# Side-chain preferences of a minibinder against an Aspergillus CFEM protein

The target is the extracellular membrane protein CFEM domain-containing protein from Aspergillus.

Target sequence: MTSPSTSTSTGASAAATCTGNRWILPVQDIACALPASGNYTSIMDQCCPPAAVTTYNDGCDLYCLAQGHSMGELLDCIKANGGTRDVFCGVLLG

Starting minibinder: MSKEEIIRRIREARSAREMTRIMVDILRENYGISDVDIENYKEKFKERYGEGNFLVLLGADDSFVILLVNGQGKEIPLSEFLNQ

The predicted pose of the binder on its target:
Amino acid sequence: MTSPSTSTSTGASAAATCTGNRWILPVQDIACALPASGNYTSIMDQCCPPAAVTTYNDGCDLYCLAQGHSMGELLDCIKANGGTRDVFCGVLLG
Amino acid sequence: MSKEEIIRRIREARSAREMTRIMVDILRENYGISDVDIENYKEKFKERYGEGNFLVLLGADDSFVILLVNGQGKEIPLSEFLNQ
């Protein structure tokens, strides 16, 4: 008679999987975003003040509000500081 | 309004309110709907699709996308929205 079950379940961290919709920013005003990787927090810290840099999409992405900057001004600052191909800006109008 | 003017106005916008003005101008000028404003488009959308809004995106290469998105993230073609 064989003992039929050994079930071992080791939880893999869900934080290693980035499957959410990064295009939907969690705010209803103008914001710009970068992936949460490399030196992108540092790049956003140069451009975003006085706005805080916040994670979203389960930690996969960063955003900050423009807070008086134009969308283009913030986009251009992030591009100039190294976020060139990965940055986008947007707004979900509510 | 031309694509270049749309990009310029999107880039110059400093708030959701200014972006809303741009969207209303696009509907009026590019789609010829003179009786739409921000309040009545929301009611029309809500009756047919539930909660929803415009999503305006600007990419690093100055390409832009304007989407209608309901509360479940479903994209609604603008032509379908306007013809209902």

All structures and binding effects described here are computed rather than measured.

## The paired strand and neighbouring helices

The starting design is the first template, and the first step applies the swaps M23L+L57F+L58A. Binder M23 grazes target L93; in the binder's first strand, L57 rests on target W23 and F88, and L58 on target M71 and L75. Introduced into the template, the swaps produce a large predicted loss in binding. F57 keeps its partners, whereas A58 retains only a backbone bond to target C89, so lost hydrophobic packing is a plausible cause.

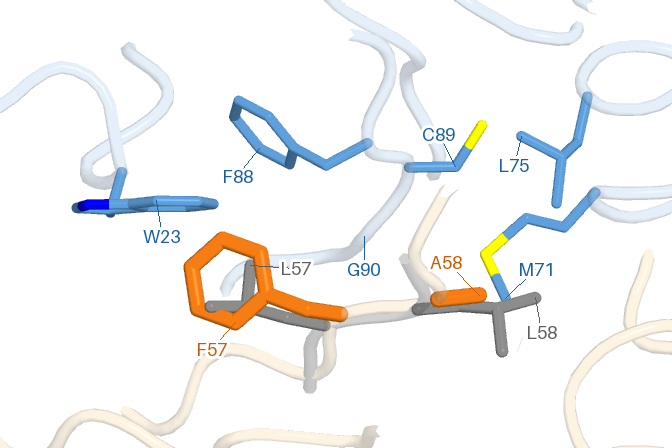
L58A and L57F near target W23, M71, L75 and F88, with old side chains gray, new ones orange and target residues blue. Only one of the repeated predictions is pictured each time, with dashes for its possible hydrogen bonds; the description keeps to bonds found in a majority of the models.

A16V+V56T+L58V alters L58 again, along with binder A16 and V56, whose backbones bond to target D29 and V91 respectively. The combination seems to hurt modelled binding badly. V58 preserves the leucine's contacts, but the bonds from positions 16 and 56 disappear, suggesting a poorly seated helix and strand.

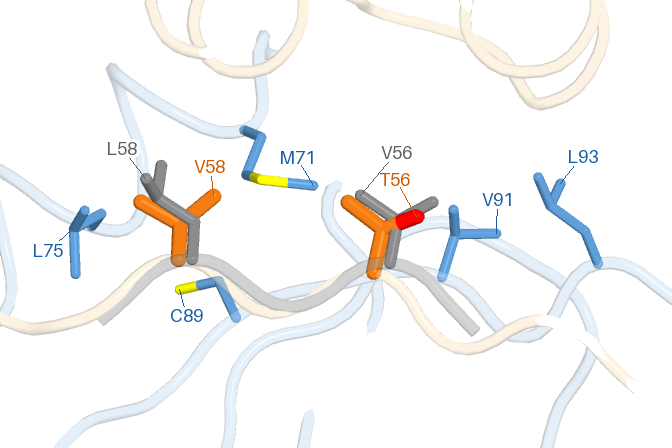
L58V and V56T beside target M71, L75, C89 and V91.

In A13P+T20S+L57F, the L57 swap joins changes to loop residue A13, backbone-bonded to target M71, and helical T20, which skims target L93. Predicted affinity moves sharply downward. All three positions keep their contacts and F57 adds target G90, while binder M19 and K42 release target I30 and G94. These shifts do not clearly explain the loss.

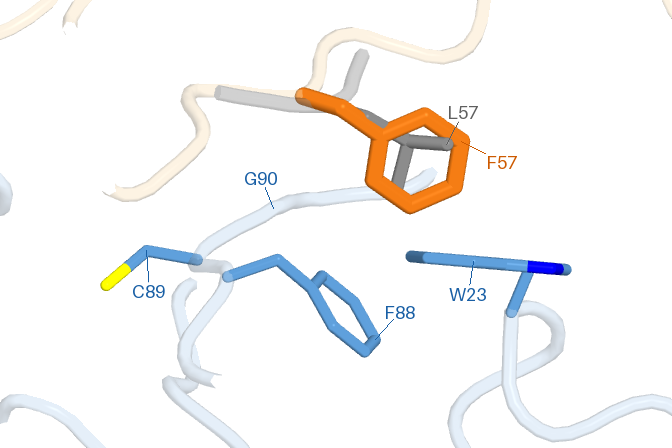
L57F with target W23, F88, C89 and G90.

R11K+L58A shortens L58 and replaces R11, a first-helix residue that forms a salt bridge with target D76. The variant is predicted to bind less tightly than the template. K11 preserves the bridge, while A58 again loses target M71 and L75, which points tentatively to the missing leucine.

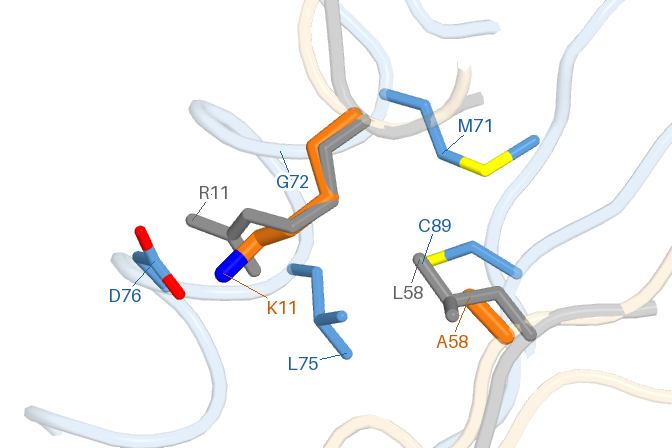
R11K and L58A near target M71, L75 and D76.

A16S+E51P changes binder A16, lying against target D29, and loop residue E51, which has no lasting target partner. Placed in the template, the pair produces essentially no net change in computed binding. S16 keeps the alanine's contacts, probably because it is nearly as small. The starting design remains the template.

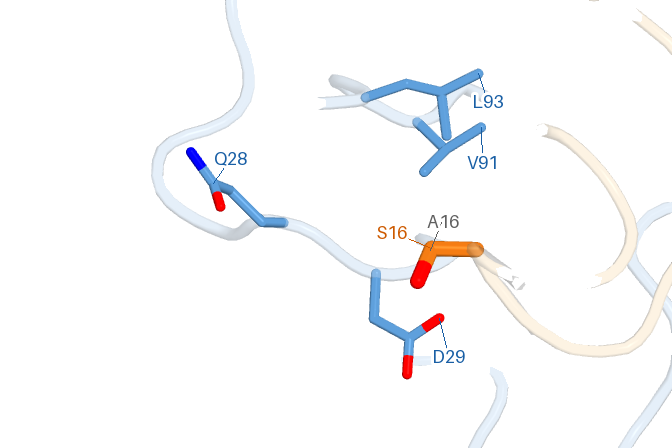
A16S beside target Q28, D29, V91 and L93.

## The surface around target W23, I24 and L92

N53R+E75L replaces first-strand N53, which touches target L92 and L93, and third-strand E75, which makes no persistent contact. In the model, the pair seems to help binding, and it becomes the template. R53 hydrogen-bonds to the backbone of target L93, and L75 covers target W23 and I24, although binder K42 loses its bond to target G94. The new bond, the hydrophobic cover or both could account for the gain.

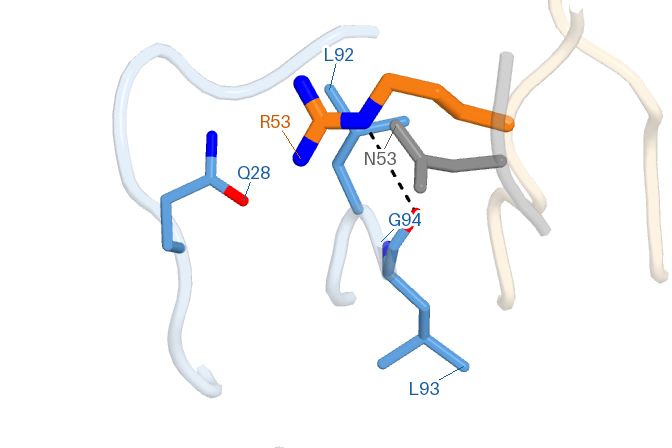
N53R near target L92, L93 and G94.

L55M+V69E alters two binder strand residues: L55 contacts target W23 and L92, and V69 contacts target I24 and L92. Under these swaps, expected affinity falls steeply. M55 additionally reaches target I24 and L25, but E69 disengages and binder L75 loses target I24. A carboxylate probably suits this nonpolar patch poorly.

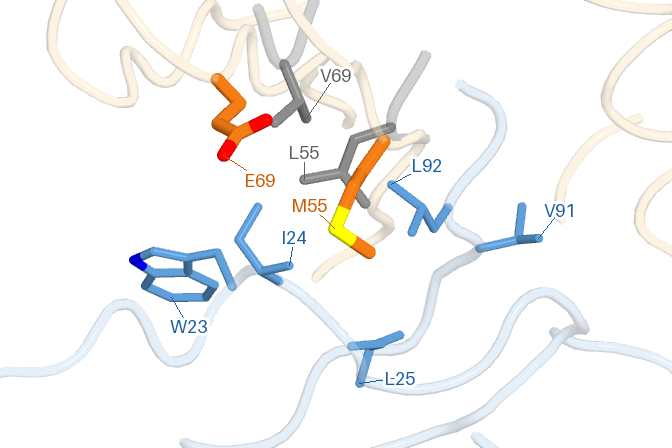
L55M and V69E with target W23, I24, L25 and L92.

S15N+L55A+L75F changes two binder leucines that lean on target W23, plus loop residue S15, at the fringe of target D29 and I30. The modelled complex is much less tight than the template's. A55 gives up target W23 and F75 gives up target I24, so thinner coverage of this patch may be responsible.

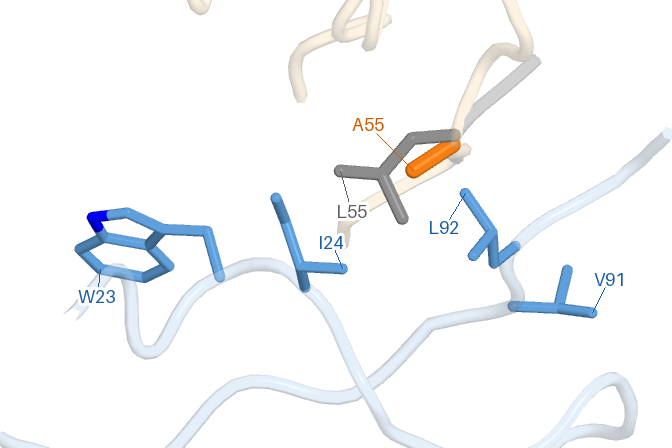
L55A near target W23, I24 and L92.

## Backbone contacts and the target helix

A13G+V56L+L57P alters binder A13 and V56, backbone-bonded to target M71 and V91, and L57, which lies on target W23 and F88. Added to the template, the swaps produce a large computed loss in binding. G13 and L56 keep their bonds, but P57 abandons both aromatic partners. Proline may also distort the strand.

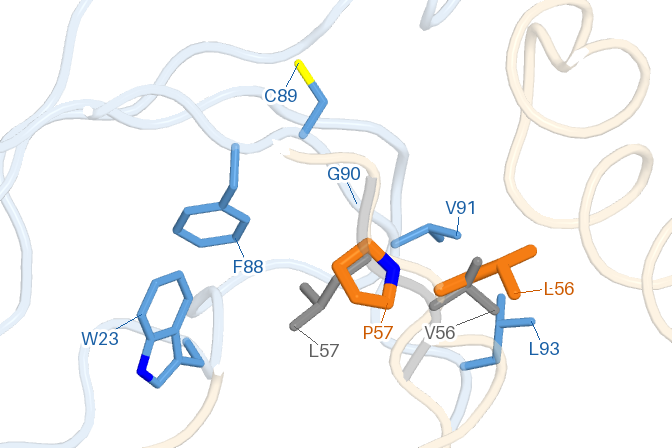
V56L and L57P beside target W23, F88 and V91.

In I10V+R14K+S15P, binder I10 and S15 are marginal contacts, whereas loop residue R14 bonds to the backbone of target G68 and pairs with target E73. The set seems to hurt predicted binding severely. V10 settles against target M71, but K14 retains only target S70. Lysine may be unable to replace arginine's branched hydrogen-bonding group, though P15 could also strain the loop.

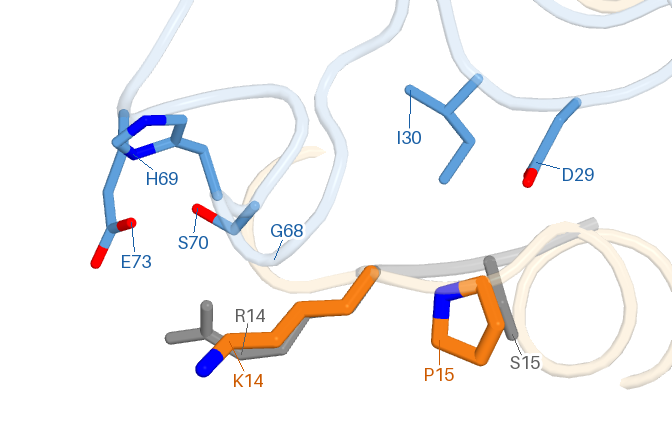
R14K and S15P near target D29, G68, S70 and E73.

R11K+K42L+G73A changes binder R11, the partner of target D76; K42, a third-helix residue touching target G94; and G73, which brushes target N21 and I24. Computed affinity moves far downward. K11 keeps its salt bridge but approaches target K79, and L42 loses contact. Repulsion between the lysines may contribute, as may the separation of binder L75 from target I24.

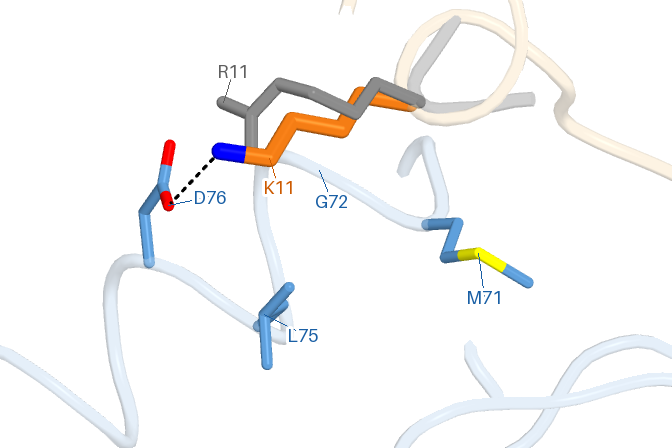
R11K with target M71, G72, L75 and D76.

R11M+E12D+L55N replaces the same arginine, its neighbour E12, in slight contact with target S70, and L55, set against target W23 and L92. The variant is expected to bind far less tightly than the template. M11 loses the bridge to target D76, and N55 trades packing against target W23 for a bond to its backbone. The new polar contact apparently cannot offset the lost charge pair and hydrophobic cover.

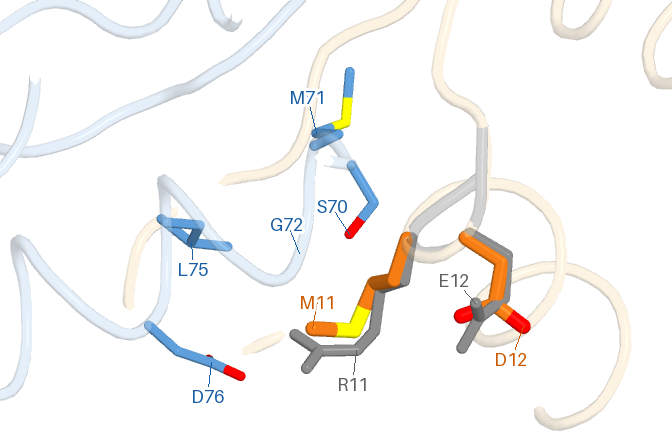
R11M and E12D beside target S70, G72 and D76.

## The loops and ends of the paired strand

R14P+A16D+A60E alters binder R14, paired with target E73; A16, beside target D29; and loop residue A60, whose backbone bonds to target K79 and V87. In the template, these swaps produce a heavy loss in predicted binding. P14 forfeits the arginine's interactions, D16 faces the like charge of target D29, and E60 gains target T84 but loses the bond to target V87. Any of these could be damaging.

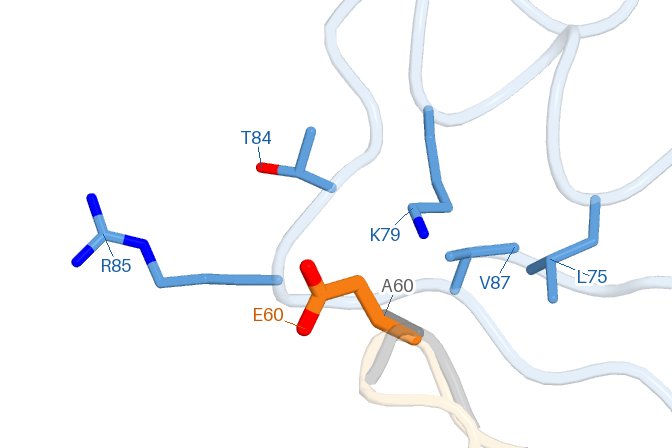
A60E near target K79, T84 and V87.

I10F+K42F+A60P revisits A60 together with I10, which grazes target M71, and K42, which touches target G94. The combination seems to hurt computed binding greatly. Neither phenylalanine gains a partner. P60 contacts target T84 and V87 but loses the backbone bond to the latter, plausibly because proline has no amide hydrogen to donate.

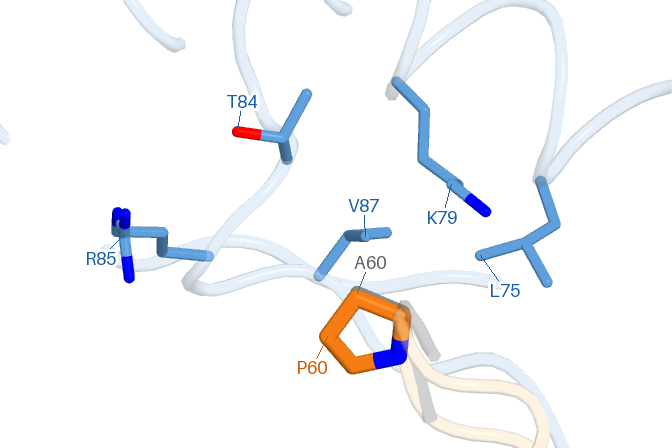
A60P beside target K79, T84 and V87.

A16S+G52P+N70T changes A16, next to target D29, and two binder residues without stable target contacts: G52, just before the first strand, and N70, in the second. Predicted affinity moves upward, and all three swaps enter the template. S16 keeps its backbone bond to target D29, but no new contact explains the gain. Since A16S was neutral alongside E51P, an indirect effect of the other swaps, such as loop stiffening by P52, is possible.

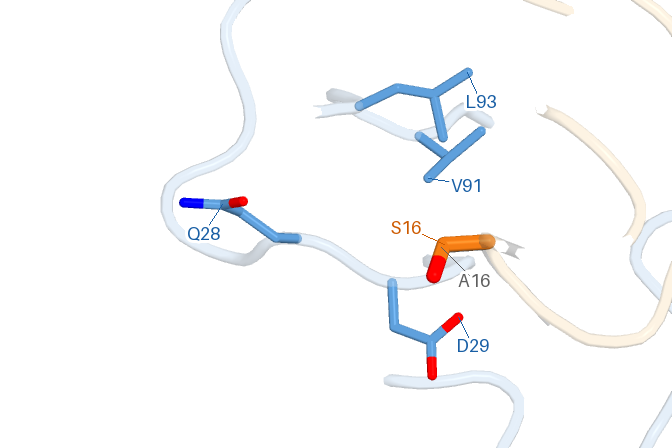
A16S with target Q28, D29, V91 and L93.

R53K+V56I+G59F lies within the first strand, where R53 and V56 bond to the backbone of target L93 and V91, and G59 lightly meets target L75, V87 and F88. The variant is predicted to bind about as tightly as the template and is not retained. F59 engages target W23 and F88, but K53 loses the arginine's bond and binder L55 leaves target W23 and I24. Gains and losses may cancel.

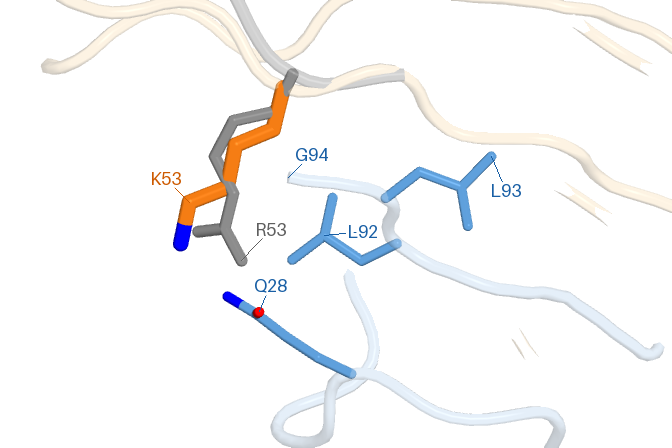
R53K near target L92, L93 and G94.

## What the target asks of a binder

The best design overall carries A16S+G52P+N53R+N70T+E75L and is predicted to bind better than the start, with a confidently modelled interface.

Final sequence: MSKEEIIRRIREARSSREMTRIMVDILRENYGISDVDIENYKEKFKERYGEPRFLVLLGADDSFVILLVTGQGKLIPLSEFLNQ

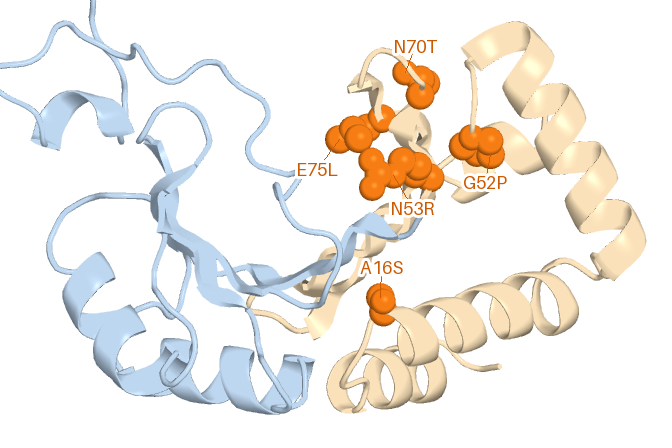
The whole final complex, with the target pale blue, the binder pale orange and side chains that differ from the start as orange spheres.

Because every step combines swaps, preferences at single positions remain inferences. The predictions favor backbone pairing of binder positions 54, 56, 58 and 60 with target L93, V91, C89 and V87. Around that pairing they favor hydrophobic side chains: leucine at 58 for target M71 and L75, leucine at 57 for target W23 and F88, and binder L55, V69 and L75 for the patch of target W23, I24 and L92.

Among polar contacts, they favor arginines at binder positions 11 and 14, facing target D76 and E73, and a long basic residue at 53. Small residues suit positions 16 (alanine or serine) and 60 (alanine). The predictions argue against shortening binder L55 or L58, placing acids at 16, 60 or 69, and putting proline at the contact positions 14, 57 and 60, although proline is accommodated outside the interface at 51 or 52.